# Reading the interface between a minibinder and a YbjN domain protein

The starting design is a 77-residue minibinder with an N-terminal loop and three helices, modelled against a YbjN domain-containing protein from a Chthoniobacterales bacterium. No binder here has been made or tested: all structures and binding effects are computed.

Target sequence: MSDESFSPQFGSPFQVVVDHCEEAGIKFRAEPDVKGVFFSMRGEMAIYDVALLVTHDDEVFQIYLTIPIATAEERLRPLVAEFVTRANHRIVIGHFDYDIDEGRLRYHIGHPFGERGLDDETVGRLFATAMGTADRYFPALMRALVGGETPADAVYLAELDYHAEAAHEEDQETVQQSSKEAPRPPKPSLKKRNRRPRKDPRLKSTRELPGLFERPKEERGPESKGNPPAS

Starting binder: DDELFKDFRGMNDVEIYINELRIMIYFLPEKFEEFKEEAEEYLDKVEEGYKSGELDDEAAKEYLRFLLRKILEVARQ

This is the structural model for those sequences.
């Protein structure tokens, strides 16, 4: 099947995406049958799973970033939905794609290029946009989920910080000093454990967590895809 | 759609879940510092049990789901 557009400098659009990732030094998996490139990428505070796709008979370039939210709790899905709705209101390129039925959040860009072809600069700029947007809103989402902010305040403050940072780009030293008081990123060894806590044999109060391998009986119940709301 | 994301990461579903909970604990307000330390220790034990093979995927996910519920109970009093 000949669904390749002519791009004299870069070959097929899918090859442009593959070449971009190779030149960027990204360790990725290519799946030619779906014309997709897949990898994980560390952002400022999260690791995103990335899919770069060429679809619709070589006429659309798509980016998906899976946002790592650990919410199978259906009671929180309306909060995430409100957050997403508010964030999307001011996003110019792409959008947060929330599957409310599964509780799955992704950031998505669809870029039609058709017969004009896809070039390396466009791939790079759209990917950087996706990473930047996800990094802007991910901490805000965490503040709304567990940090005590409403979705409205969290989104507003994330957007305010972005404008303040952009306005002071020429004075990077001052902005850098102020931003050092922001919440610290997660521990750098997310994949390996190298901290040895001091032995503390005692458990505390009614908020104590149960011991490992002694499953909490009543609160876990039969395993399910999450706690159903109202059930 | 979920098939497209399968098997291309360096982490499986349990490892991703652990990472997500660690981030949530980080974002809990400082007034919950004692709980944050306990939650981190609990999460470390689940991670170690999973990597050693003492916990399979379903057992680990059960503990992680319990921790998530406790985190949310604390955060959303």
């Amino acid at each position: 099947m000949s669904d390749e557009s002519f791009s004299p400098q870069f070959g097929s659009p899918f090859q442009v995406v593959v070449d971009h990732c190779e030149e960027a030094g990204i360790k990725f998996r290519a799946e030619p049958d779906v014309k997709g490139v897949f990898f994980s990428m560390r952002g400022e505070m999260a690791i995103y799973d990335v899919a770069l796709l060429v679809t619709h008979d070589d006429e659309v370039f798509q980016i998906y970033l899976t946002i790592p939210i650990a919410t199978a709790e259906e009671r929180l899905r309306p909060l995430v939905a409100e957050f997403v709705t508010r964030a999307n209101h001011r996003i110019v390129i792409g959008h947060f794609d929330y599957d409310i039925d599964e509780g799955r959040l992704r950031y998505h860009i669809g870029h039609p290029f058709g017969e004009r072809g896809l070039d390396d600069e466009t791939v790079g700029r759209l990917f950087a946009t996706a990473m930047g947007t996800a990094d802007r809103y991910f901490p805000a989402l965490m503040r709304a989920l567990v940090g005590g902010e409403t979705p409205a305040d969290a989104v507003y403050l994330a957007e305010l910080d972005y404008h303040a940072e952009a306005a002071h780009e020429e004075d990077q030293e001052t902005v850098q000093q102020s931003s050092k008081e922001a919440p610290r990123p997660p521990k750098p060894s997310l994949k390996k454990r190298n901290r040895r806590p001091r032995k503390d044999p005692r458990l505390k109060s009614t908020r104590e967590l149960p011991g490992l391998f002694e499953r909490p009986k009543e609160e876990r119940g039969p395993e399910s895809k999450g706690n159903p709301p109202a059930s | 759609d979920d098939e497209l994301f399968k098997d291309f990461r360096g982490m499986n579903d349990v490892e991703i879940y652990i990472n997500e909970l660690r981030i949530m604990i980080y974002f809990l307000p400082e007034k919950f510092e004692e709980f944050k330390e306990e939650a981190e220790e609990y999460l470390d034990k689940v991670e170690e049990g999973y990597k050693s093979g003492e916990l399979d995927d379903e057992a680990a996910k059960e503990y992680l789901r319990f921790l998530l519920r406790k985190i949310l109970e604390v955060a959303r009093q």

The binder's N-terminal loop lies across the target's strands. Its first helix meets target P68 to A70 and a largely nonpolar patch around M142. Its second and third helices hold the target's extended stretch from L209 to P216. Each design is made from, and compared with, the best so far, called the current lead.

## Design 1

Q: Is the binder improved by Y to F at position 42?

A: It appears not; predicted binding is about the same. In helix 2, Y42 rests against target L209 and P210. F42 keeps L209 and trades P210 for F213 as the pose shifts. Either ring can meet these nonpolar neighbours, suggesting that the hydroxyl adds little. The starting design remains the current lead.

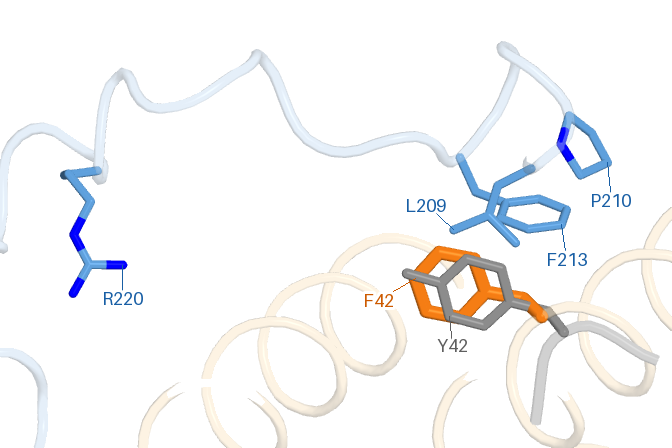
Y to F at position 42 near target L209, P210 and F213, with the old side chain gray, the new one orange and target residues blue. Dashes in these pictures mark polar contacts in a single prediction; the text follows the consensus of the predictions, so the two can differ.

## Design 2

Q: With N to D at position 19, E to V at position 34 and R to T at position 76, is the binder stronger or weaker than the current lead?

A: Neither; it is predicted to bind equivalently. Binder positions 19 and 34 make no steady contact before or after. In helix 3, R76 hydrogen-bonds to the backbone of target A144 and L145, whereas the shorter T76 only grazes target R75. A new backbone hydrogen bond from binder R9 to target S40 may offset the loss. None of the substitutions is kept.

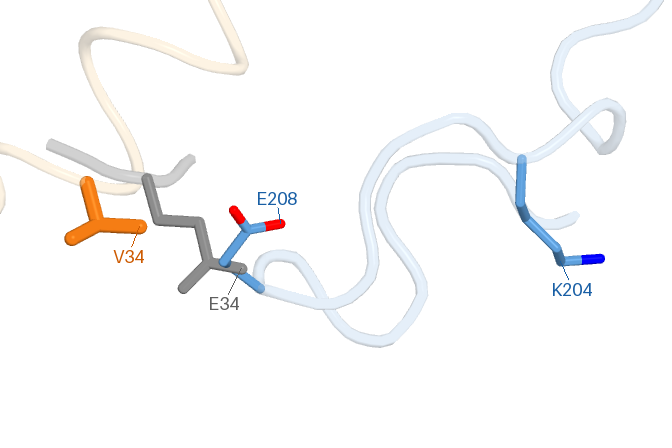
E to V at position 34, with target K204 and E208.

## Design 3

Q: Do D to E at position 7, Y to N at position 17 and F to Q at position 27 improve complementarity with the target?

A: No, predicted binding worsens. At the end of helix 1, F27 nestles among target M45, P139, M142 and R143, but Q27 keeps only M45. Binder position 7 loses its faint touch on target R29, while position 17 still meets target A70. Replacing a ring with a polar amide in a greasy patch is a plausible cause, though it is not tested alone. The current lead stands.

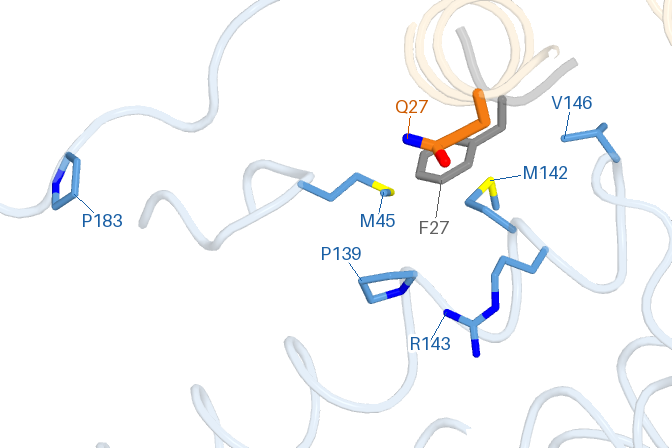
F to Q at position 27, with target M45, P139, M142 and R143.

## Design 4

Q: Do D to S at position 2, Y to L at position 63 and L to K at position 72 favour binding or disfavour it?

A: They strongly disfavour it in the prediction. Y63, in helix 3, lies along target L212 to R215 and hydrogen-bonds to that stretch's backbone. L63, smaller and without a hydroxyl, makes no steady contact. Binder S2 gives up the salt bridges to target R104 and R106, and the charged K72 loses target L76. Each substitution removes something, so the blame cannot be assigned to one. All are discarded.

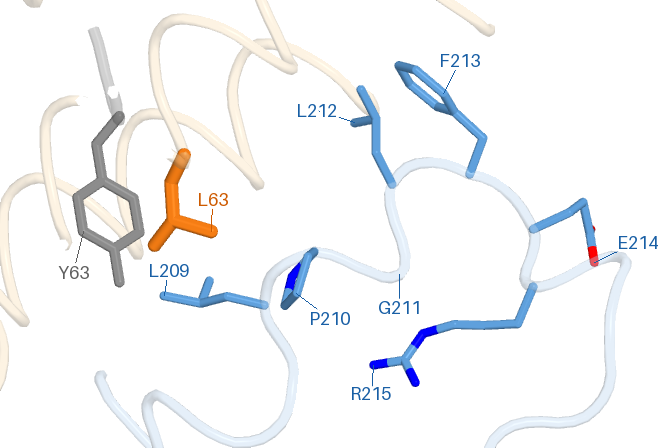
Y to L at position 63, beside the target stretch from L209 to R215.

## Design 5

Q: Does D to E at position 2 leave the binder better or worse than the current lead?

A: Neither; modelled binding looks about equal. The longer glutamate keeps the N-terminal loop's salt bridges to target R104 and R106 and also leans against R104. Either acid seems able to reach these flexible arginines. D2 stays.

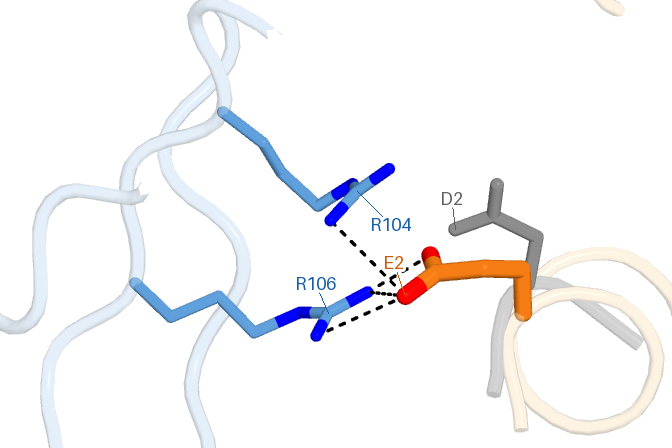
D to E at position 2, with target R104 and R106.

## Design 6

Q: Is the binder improved by F to L at position 5?

A: It appears not; the predicted binding hardly changes. F5 sits on target A51, Y64 and R106 in the strands, and L5 keeps Y64 and R106. Helix 3 also picks up a little packing in the shifted pose. A smaller hydrophobic side chain seems adequate here, but F5 is retained.

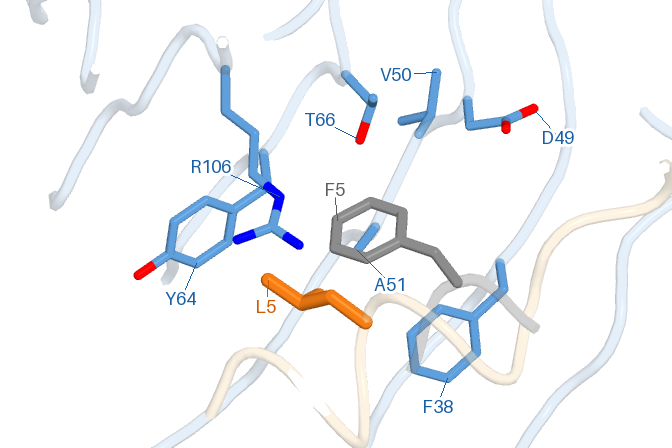
F to L at position 5, with target A51, Y64 and R106.

## Design 7

Q: Is the variant with E to D at position 62 a stronger or a weaker binder than the current lead?

A: Neither, by prediction. The shorter acid in helix 3 preserves the salt bridge to target R215 and adds a contact with target S224. With the charge pairing intact, side-chain length appears to matter little. The starting design is still the current lead.

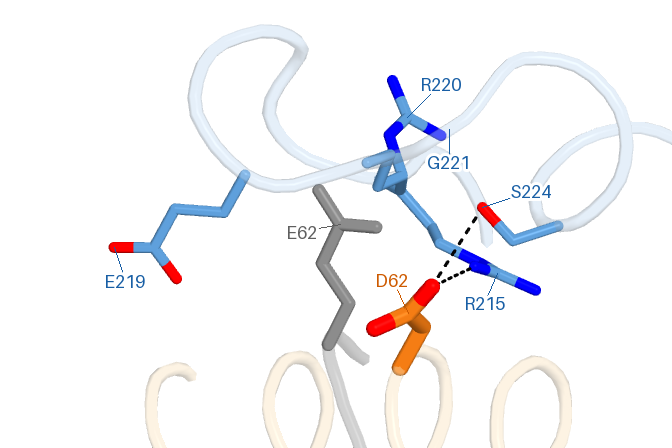
E to D at position 62, with target R215 and S224.

## Design 8

Q: Do E to F at position 3, D to N at position 7 and I to K at position 16 improve the fit to the target?

A: Yes, predicted binding improves greatly. In helix 1, I16 scarcely reaches target D49, whereas K16 forms a salt bridge with it. In the loop, N7 hydrogen-bonds through its backbone to target R29 and rests on target F38, where D7 only brushed R29. Binder position 3 has no steady contact either way. The pose shifts, bringing binder M11 onto target I47 and loosening some contacts of binder D2 and F5.

The new charge pair is an attractive explanation, but this design cannot separate the substitutions. All three are carried forward in the new current lead.

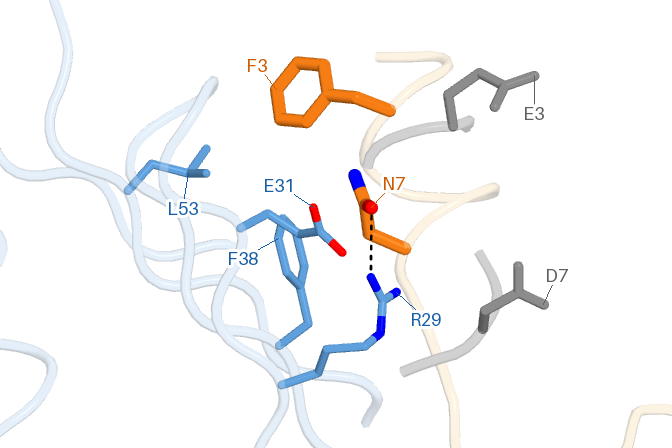
E to F at position 3 and D to N at position 7, with target R29, E31, F38 and L53.

## Design 9

Q: Does E to T at position 20 favour binding or disfavour it?

A: It favours predicted binding. T20, in helix 1, keeps the packing on target P68 and A70, though it gives up glutamate's hydrogen bond to the A70 backbone. Nearby, binder K16 settles on target I47, and binder N19 gains hydrogen bonds to target R42 and the backbone of M45. A small, uncharged side chain may let the helix seat better. This design becomes the current lead.

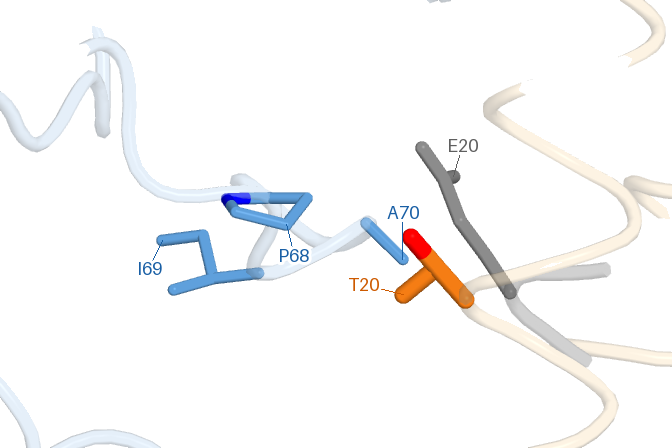
E to T at position 20, with target P68, I69 and A70.

## Design 10

Q: Does K to E at position 16 leave the binder better or worse than the current lead?

A: Worse, the prediction says. K16 lies on target I47 and pairs with target D49. E16 touches target P68 instead and puts a negative charge beside D49, while binder N19 loses its hydrogen bonds. Repulsion probably unsettles this part of helix 1, which supports the value of a positive charge here. K16 stays.

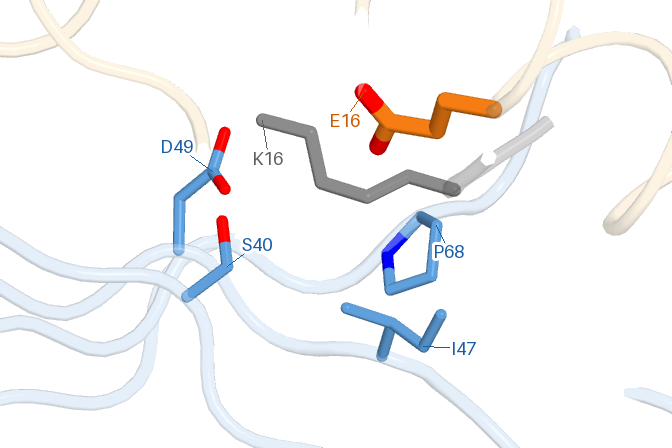
K to E at position 16, with target I47, D49 and P68.

## Design 11

Q: Is the binder improved by N to D at position 7, E to K at position 33 and D to E at position 44?

A: It appears not; computed binding is much the same. Binder D7 keeps the hydrogen bond to target R29, as a bond made by the backbone can. This suggests that the amide of N7 is not essential. Positions 33 and 44, in helix 2, at most graze the target before and after. The current lead is unchanged.

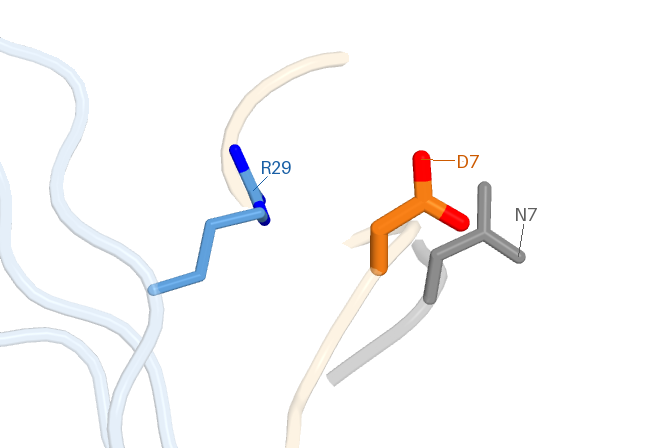
N to D at position 7, with target R29.

## Design 12

Q: With L to M at position 28, E to K at position 40 and K to R at position 61, is the binder stronger or weaker than the current lead?

A: Neither; equivalent binding is expected. Just after helix 1, M28 makes firmer contact with target V146 than L28 does, but binder V46 slips off target L212. Binder K40 loses a marginal touch on target P188, and position 61 stays free of steady contact. These small changes may cancel, and none is adopted.

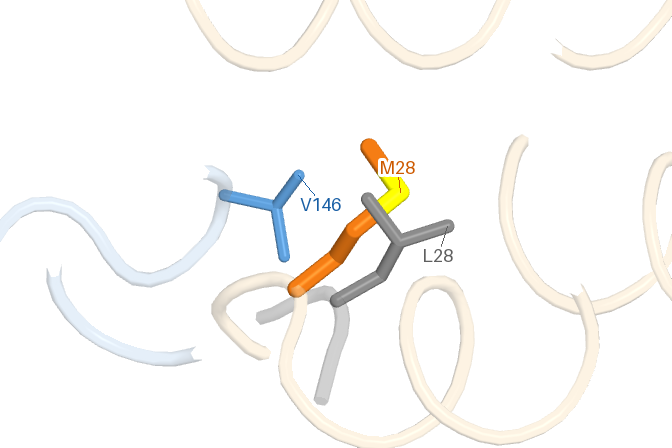
L to M at position 28, with target V146.

## Design 13

Q: Does E to V at position 30 improve complementarity at the interface?

A: No, predicted binding is essentially unchanged. Neither side chain at this binder loop position makes steady contact, so the added hydrophobic surface apparently has nothing to cover. E30 is retained.

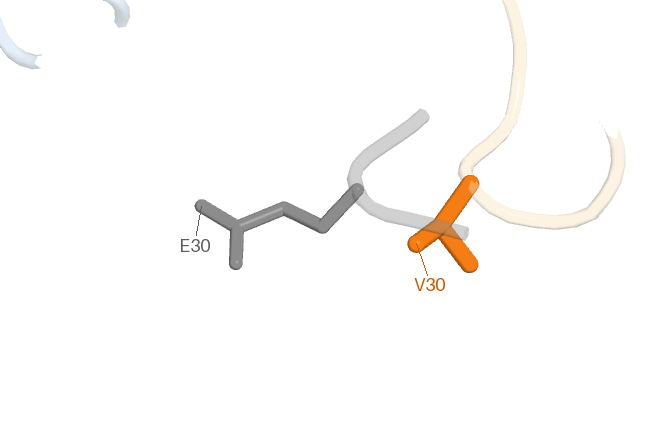
E to V at position 30, with no target residue close enough to be drawn.

## Design 14

Q: Does R to L at position 65 favour binding or disfavour it?

A: It is predicted to disfavour it. Neither side chain in helix 3 holds the target steadily, so direct contacts do not explain the result. The pose shifts and binder T20 loses target P68, hinting at an indirect effect. R65 stays.

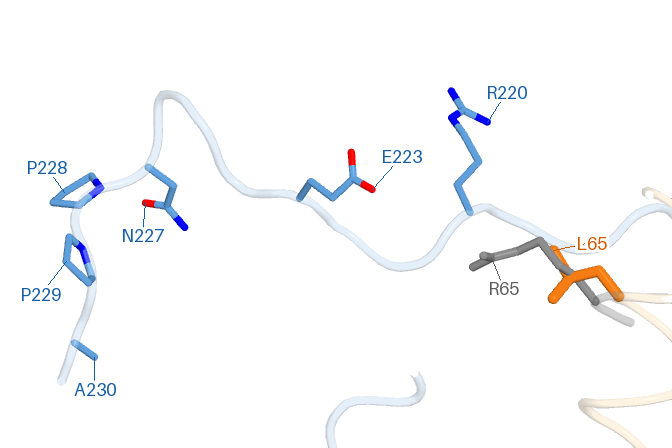
R to L at position 65, with target R220, E223 and N227 to A230.

## Design 15

Q: Do G to S at position 10, F to I at position 32 and E to R at position 62 leave the binder better or worse than the current lead?

A: Worse, as modelled. Binder S10 gains hydrogen bonds to target S40, which G10 only skims. Positions 32 and 62 have no steady contact in either design; the early salt bridge of E62 is already absent from the current lead. Meanwhile, binder Y42 loses target P210, and binder K45 and V46 lose target L212. This lost packing in helix 2 may outweigh the new bonds, but the substitution responsible is unclear. None is kept.

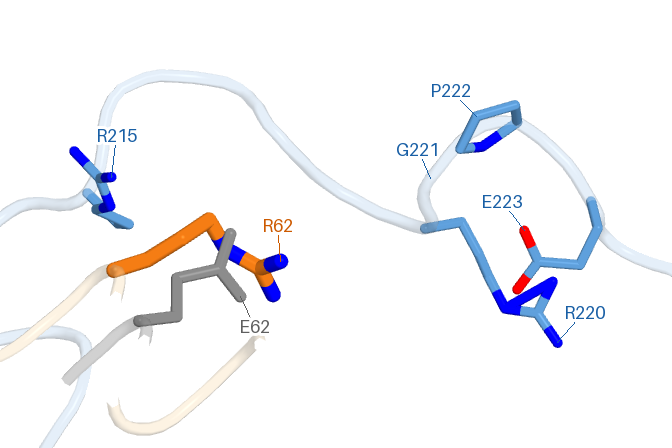
E to R at position 62, with target R215 and R220 to E223.

## The best design overall

Design 9 is the best, with far better predicted binding than the start and a confidently modelled interface. It carries E to F at position 3, D to N at position 7, I to K at position 16 and E to T at position 20.

Final binder: DDFLFKNFRGMNDVEKYINTLRIMIYFLPEKFEEFKEEAEEYLDKVEEGYKSGELDDEAAKEYLRFLLRKILEVARQ

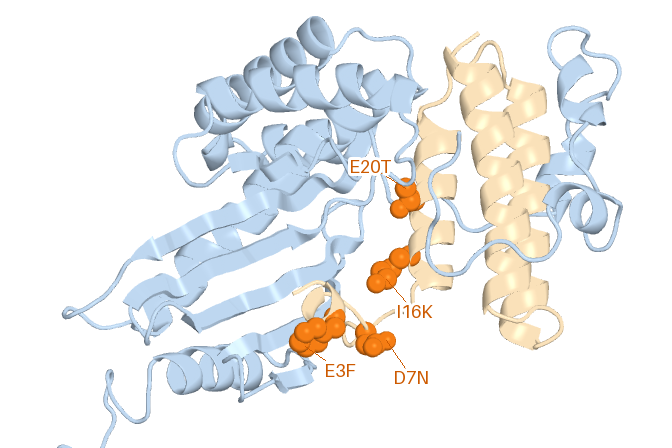
The whole final complex, with the target pale blue, the binder pale orange and the side chains that differ from the start as orange spheres.

## What this target wants

The predictions favour a positive side chain at binder position 16, facing target D49, and a small, uncharged threonine at position 20, against target P68 and A70. These have the clearest support from single substitutions. The binder's N-terminal loop lies on the target's strands through backbone hydrogen bonds and hydrophobic residues at positions 4, 5 and 8, with F or L tolerated at position 5.

Binder I23, M24 and F27 cover the nonpolar patch around target M142 and V146, while Y42, V46, Y63 and F66 hold the stretch from target L209 to P216. Either Y or F serves at position 42. The predictions also favour keeping F27, Y63 and L72, although each is replaced only alongside other substitutions.

They argue against an acid at position 16, against leucine in place of R65, and against gaining hydrogen bonds at the expense of established packing. Swapping one acid for another at position 2 or 62, or adding a hydrophobic side chain at position 30, brings no predicted gain.